# A nanobody against an AraC family transcriptional regulator

The surface this nanobody covers on its target, a bacterial AraC family transcriptional regulator, consists of helices and adjoining loops bearing nonpolar, polar and charged side chains. All structures and outcomes here are computed, and none has been measured.

Target sequence: MNKIAKAITGNTVKSFIDNFVILEIKRQLAISDISIKELTYLMGFEEPTNFVKYFKKHTSHSPSQFRKILKK

Starting nanobody: QLQLVESGGGLVQPGGSLRLSCEASGSISSFYLMAWYRQAPGKQRELVAWISRFGVTYYADSVKGRFTISRDNAKNTVYLQMNSLRPEDTAIYYCAASRFVGGDRETHWGKGTPVTVSS

Computed backbone of the complex, before any changes:
């Protein structure tokens, strides 16, 4: 499991950035009651539908489902 | 269309310091990630540092403790403070801004500013 070395190369740099973005989204869902809509725009997405699809692709949960898991 | 213009590069002796600036032609507040990359002649472009909209930073191991990235959204500017420079830091330094368009990450690149570290 040499993820750090792989994260520095080509397509692996793209995956490394995606992991960072996902961690930032998870952090924001945990530390505040920011709406999914507002978080969409703060994370640089143009609309909530694409934000939800992106997060679900990488985590298998919608942002709303993930936040519910964190609270209980 | 976002345009990024880097400045502050130049010739400096080992151990010296430089501060790079990256000025954007529009608001950077909608861009989640601002980053610095570098490319030495004949080598692949490598990530140096990034800063998120929320101020969370990352540094490549080779520059950690020596370089500091910061952003000023009011001035639409990102900075790279480079201290304790080494000959191995010689490269063209590129600013990059990333956001998502239609669910895909879109990256805008500056044209680069050269940095040479030599005696």
């Amino acid at each position: 499991m040499n993820k750090i070395a792989k994260a520095i190369t080509g397509n692996t740099v793209k995956s490394f950035i995606d992991n960072f973005v996902i961690l930032e989204i998870k952090r924001q869902l945990a530390i505040s009651d920011i709406s999914i809509k507002e978080l969409t725009y703060l994370m640089g997405f143009e609309e909530p539908t694409n934000f939800v699809k992106y997060f679900k692709k990488h985590t298998s949960h919608s942002p709303s489902q993930f936040r519910k898991i964190l609270k209980k | 269309q976002l345009q990024l213009v880097e400045s502050g590069g130049g010739l400096v002796q080992p151990g010296g310091s430089l501060r790079l600036s990256c000025e954007a032609s529009g608001s950077i507040s909608s861009f989640y990630l601002m980053a610095w990359y570098r490319q030495a002649p004949g080598k692949q472009r490598e990530l140096v540092a990034w800063i998120s909209r929320f101020g969370v930073t990352y540094y490549a191991d080779s520059v950690k403790g020596r370089f500091t990235i910061s952003r000023d959204n009011a001035k639409n500017t990102v900075y790279l403070q480079m201290n304790s420079l080494r000959p191995e830091d010689t490269a063209i330094y590129y600013c990059a801004a990333s956001r998502f368009v239609g669910g895909d990450r879109e990256t805008h690149w500056g044209k680069g500013t050269p940095v040479t570290v030599s005696s």

Residues are numbered sequentially along each chain, not by an antibody scheme. Every mutation is in the binder and is made on the parent, the best design so far.

## The CDR3 and CDR2 loops

The starting design has no reliable pose, so its contacts are unknown. What does F100L in CDR3 do?

Prediction: The design underperforms in silico and is dropped. Its placement is also uncertain, so contacts cannot explain the result.

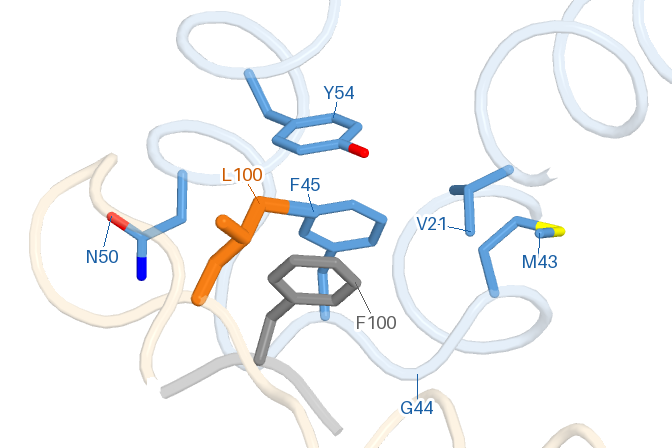
F100L near target V21, F45 and Y54, with the old side chain in gray, the new one in orange and target residues in blue. These views use one predicted model apiece and draw its polar contacts as dashes; the text goes by what most predictions agree on, which may be fewer bonds.

R99 in CDR3 likewise has no assignable partners. How does R99K, which keeps the positive charge, compare?

Prediction: The mutation is predicted to be neutral, and the parent stays. The pose remains unresolved.

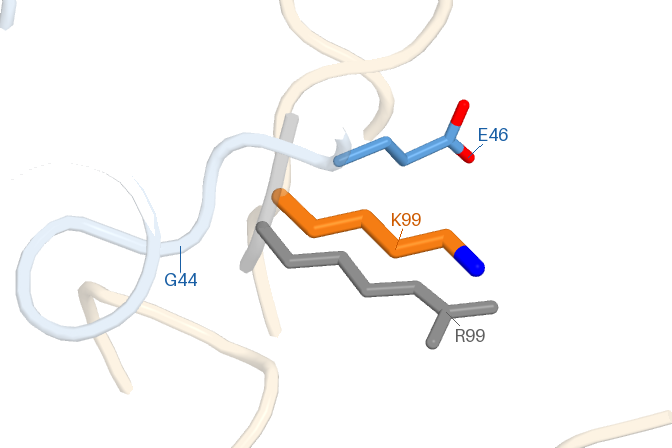
R99K with target G44 and E46.

What follows when R53D reverses a charge in CDR2, where the arginine's contacts are equally uncertain?

Prediction: The predicted effect is negative, and R53 is kept. Neither structure is dependable enough to suggest why.

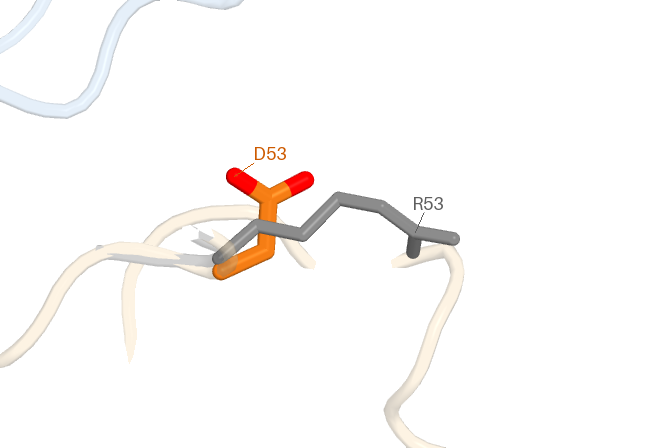
R53D, with the old binder laid onto the new pose and no target residue near enough to draw.

Next door, F54 also lacks defined contacts. How does exchanging its ring for a branched side chain, F54L, fare?

Prediction: This design is a better predicted binder and becomes the parent. A credible pose emerges, with L54 against target L42. Leucine may fit this spot more easily than a rigid ring.

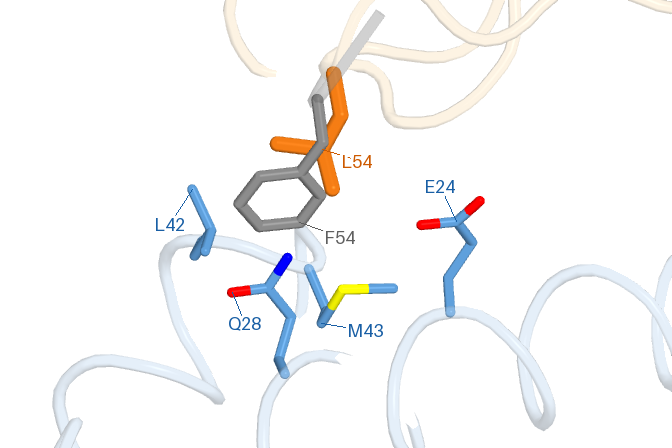
F54L with target E24, Q28, L42 and M43.

In this parent, binder F100 rests against target V21, G44, F45 and Y54. What is the effect of F100Q?

Prediction: The mutation is predicted to be deleterious and is discarded. The pose becomes uncertain again. Taken with F100L, this suggests that the largely nonpolar patch prefers a broad aromatic ring to an amide or a smaller aliphatic group.

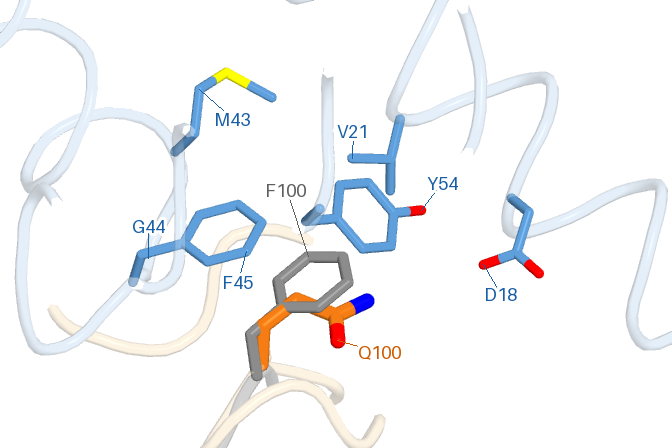
F100Q among target V21, G44, F45 and Y54.

## Around target F20, N50 and I17

V56 in CDR2 touches target F20. How does the smaller, polar side chain of V56S do here?

Prediction: The predicted effect is positive, and S56 is carried forward. Serine keeps the F20 contact and adds a hydrogen bond to target E24, probably helping by giving that carboxylate a partner. Elsewhere, binder L33 reaches F20, while binder R53 stops packing against target L42.

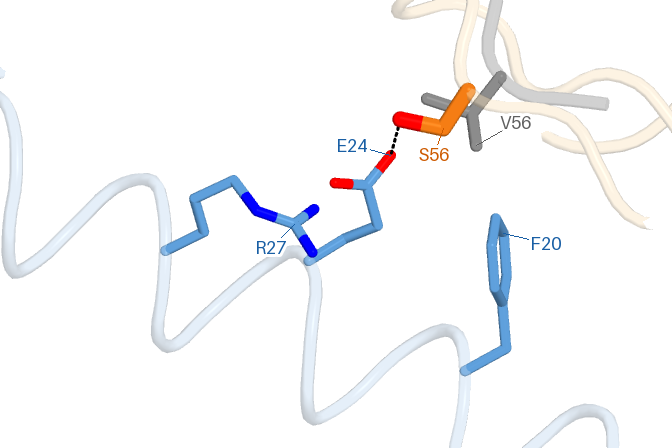
V56S beside target F20, E24 and R27.

G103 in CDR3 only grazes target N50. What happens with G103P?

Prediction: The design outperforms its parent in silico and replaces it. P103 brushes target N50, K53 and Y54. Binder R53 gains contact with target L42 and G44, while binder F100 leaves G44. Since proline's own contacts are light, the benefit may come from restricting the loop's flexibility.

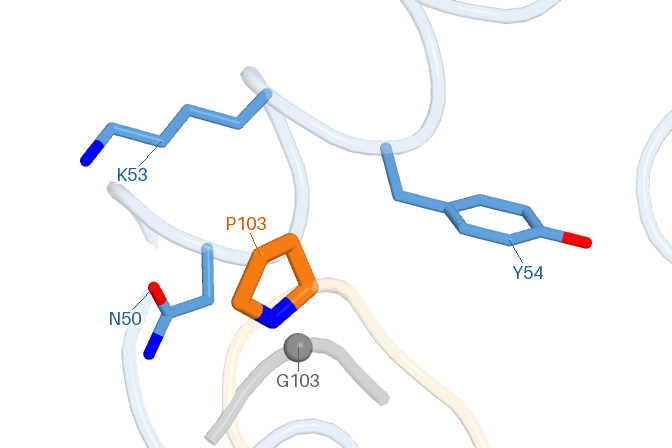
G103P with target N50, K53 and Y54.

Y32 in CDR1 lies against target F20, V21, E24 and M43, and hydrogen-bonds to E24. How does Y32E fare?

Prediction: It is a far poorer predicted binder and is set aside. No reliable pose remains. Glutamate removes the ring and would put a negative charge beside E24, both plausible costs.

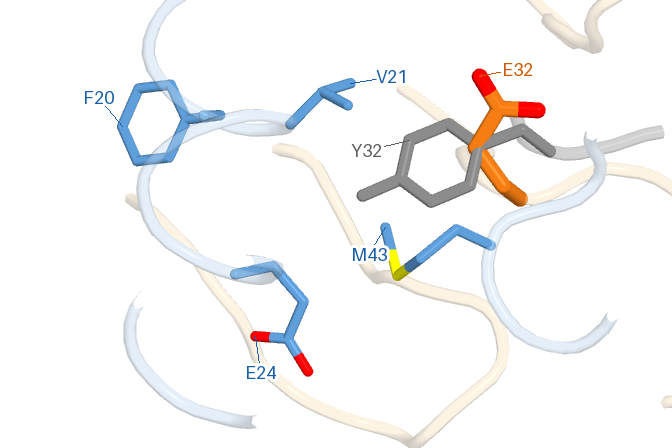
Y32E with target F20, V21, E24 and M43.

What about Y32H, which offers those same four target residues a smaller ring capable of hydrogen bonding?

Prediction: The predicted effect is strongly negative, so Y32 stays. Again the binder cannot be placed with confidence. Histidine may be too short to reach E24 and too polar for the surrounding surface.

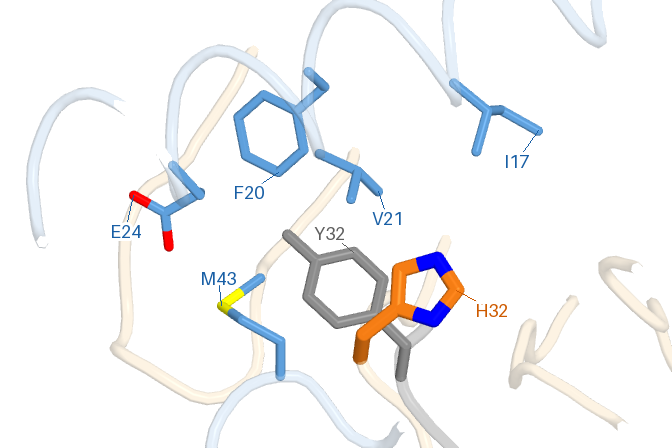
Y32H near target F20, V21, E24 and M43.

S98 in CDR3 makes no consistent contact with the target. What does S98D change?

Prediction: The mutation is predicted to be beneficial and joins the parent. D98 makes only a glancing contact with target I17, and binder R53 loses its packing against target L42. These contacts do not explain the gain.

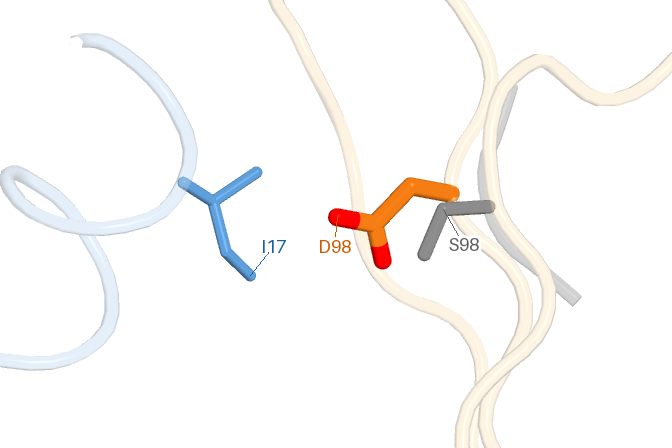
S98D beside target I17.

## Around target L42 and K53, and binder CDR1

Binder L54 now nestles among target E24, Q28, L42 and M43. How does L54H compare?

Prediction: The design underperforms in silico, and leucine is retained. H54 touches L42 and hydrogen-bonds to its backbone but gives up the other three partners. Binder Y32 and S52 lose their hydrogen bonds to E24, and binder R53 leaves M43. As with phenylalanine, a ring seems to suit this site less well than leucine.

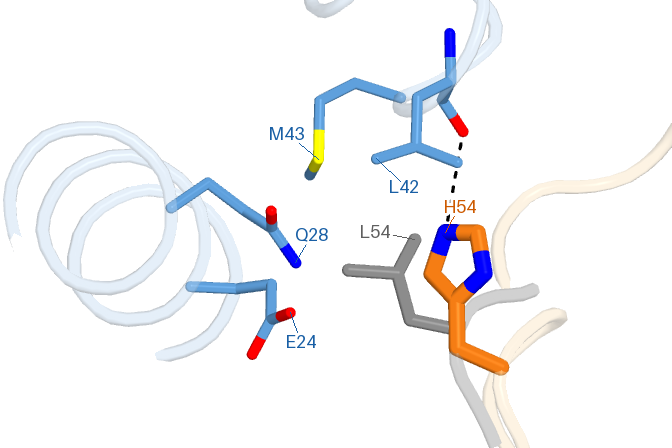
L54H among target E24, Q28, L42 and M43.

Binder P103 now sits against target N50 and K53. What comes of introducing an acid with P103D?

Prediction: The predicted effect is neutral, so proline remains. D103 keeps the K53 contact and forms a salt bridge and a backbone hydrogen bond with target K57. These may only offset the loss of proline's rigidity and its N50 contact.

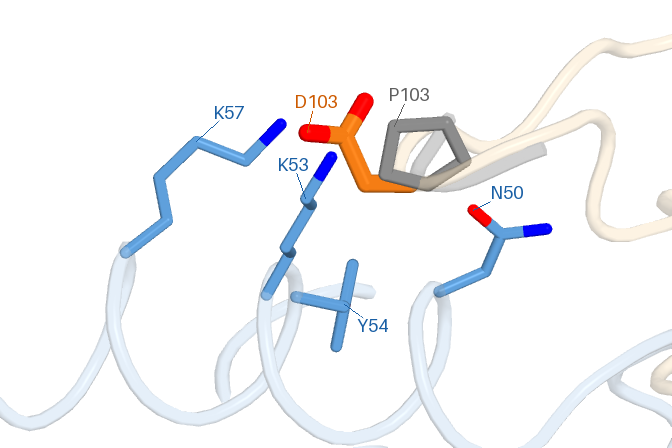
P103D with target N50, K53, Y54 and K57.

S30 in CDR1 has no lasting partner on the target. How does the long, charged side chain of S30R fare?

Prediction: The design performs about like its parent in silico and is not adopted. R30 also finds no steady contact, so it probably faces solvent. Binder Y32 gains packing against target E24 and binder R99 a salt bridge to target E46, without a net benefit.

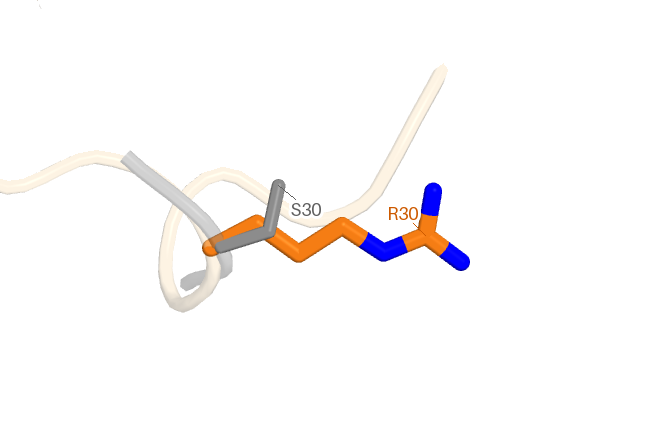
S30R, with no target residue close enough to draw.

Binder R53 hydrogen-bonds to the backbone of target L42 and lies along M43 and G44. What does R53Y do?

Prediction: The result is a poorer predicted binder, and arginine stays. Y53 touches only L42, without the hydrogen bond. Target E24 loses its bond to binder S52 and its contact with L54, while target F20 trades binder Y32 for L33. Arginine's long, flexible reach to the backbone may be what both tyrosine and aspartate lack.

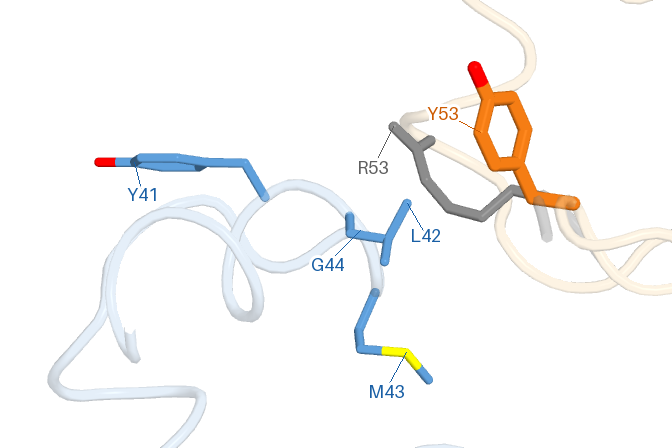
R53Y near target Y41, L42, M43 and G44.

## The helical faces bearing target D18, E24 and N50

R105 in CDR3 forms a salt bridge with target D18, leans on I17 and hydrogen-bonds to the backbone of K14. What is the outcome of R105N?

Prediction: The mutation is predicted to be strongly deleterious and is rejected. The pose is no longer dependable. Short, uncharged asparagine cannot form the salt bridge and probably cannot span these partners.

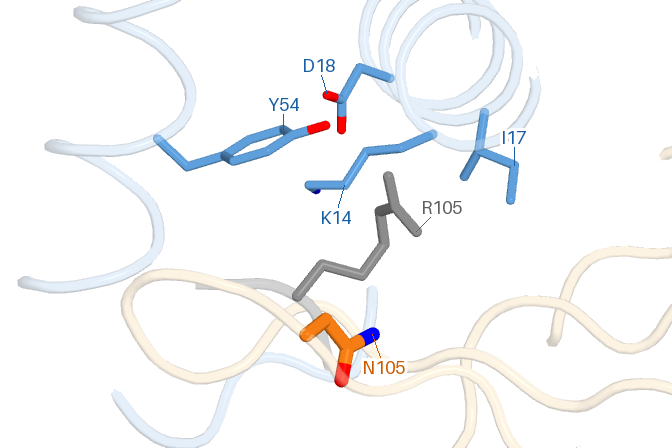
R105N with target K14, I17, D18 and Y54.

Binder Y32 contacts target F20, V21 and M43 and still hydrogen-bonds to E24. What happens when Y32F removes its hydroxyl?

Prediction: The predicted effect is negative, though milder than for Y32E or Y32H, and tyrosine is kept. F32 preserves the three nonpolar contacts but cannot bond to E24. Binder S52 also loses its E24 bond, and binder L33 leaves target I17. The three variants suggest that both ring and hydroxyl contribute.

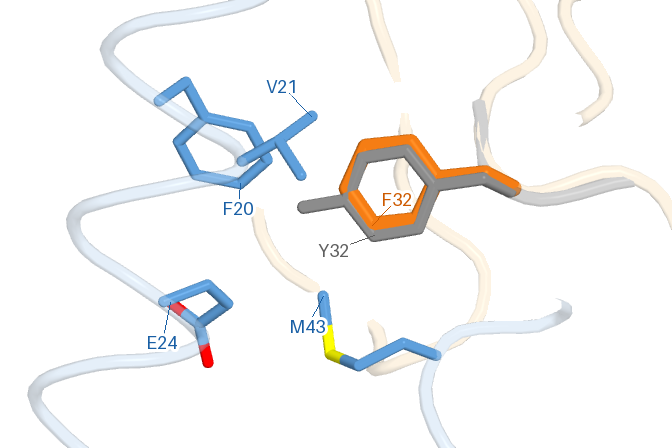
Y32F among target F20, V21, E24 and M43.

G102 in CDR3 lightly brushes target F45 and N50. How does adding a ring with G102Y turn out?

Prediction: The design underperforms by a wide margin in silico, and glycine stays. Y102 takes over the contacts of binder P103 with target N50 and K53. Binder R53 leaves target M43, while binder L33 gains target F20. The loop may need glycine's small size or backbone freedom just before the proline.

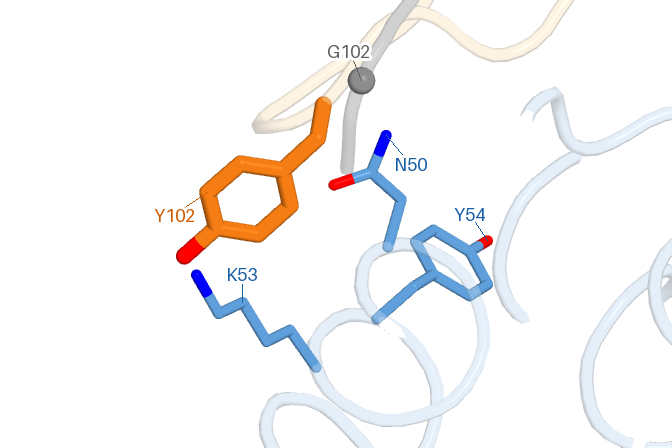
G102Y beside target N50, K53 and Y54.

## The whole interface

The best design carries F54L/V56S/S98D/G103P. It is a far better predicted binder than the start and has a confidently modelled interface.

Final sequence: QLQLVESGGGLVQPGGSLRLSCEASGSISSFYLMAWYRQAPGKQRELVAWISRLGSTYYADSVKGRFTISRDNAKNTVYLQMNSLRPEDTAIYYCAADRFVGPDRETHWGKGTPVTVSS

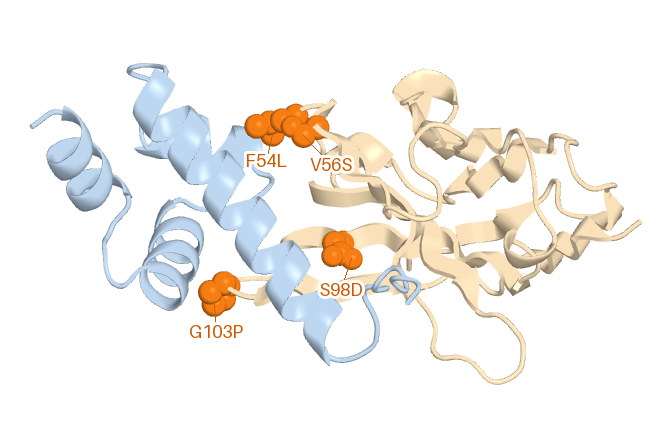
The final complex, with the target in pale blue, the binder in pale orange and the side chains of F54L/V56S/S98D/G103P as orange spheres.

The predictions favor aromatic binder residues over the target's nonpolar surface: tyrosine at 32 against F20, V21 and M43, and phenylalanine at 100 against V21, F45 and Y54. Binder L33, Y37, L47, W50 and Y58 extend the coverage across target I8, V13, F16 and I17, although no mutation tests them.

Target E24 appears to want hydroxyl partners, supplied by binder Y32, S52 and S56, with leucine at 54 packed alongside. Arginine is favored at binder position 53, reaching the backbone of target L42, and at 105, pairing with target D18. In CDR3, the predictions also favor aspartate at 98, glycine at 102, and proline or aspartate at 103.

They disfavor the rings tried at binder positions 53, 54 and 102, the smaller side chains tried at 32, 100 and 105, and acids at 32 and 53. They also caution against gaining a new contact at the expense of the hydrogen bonds around target E24.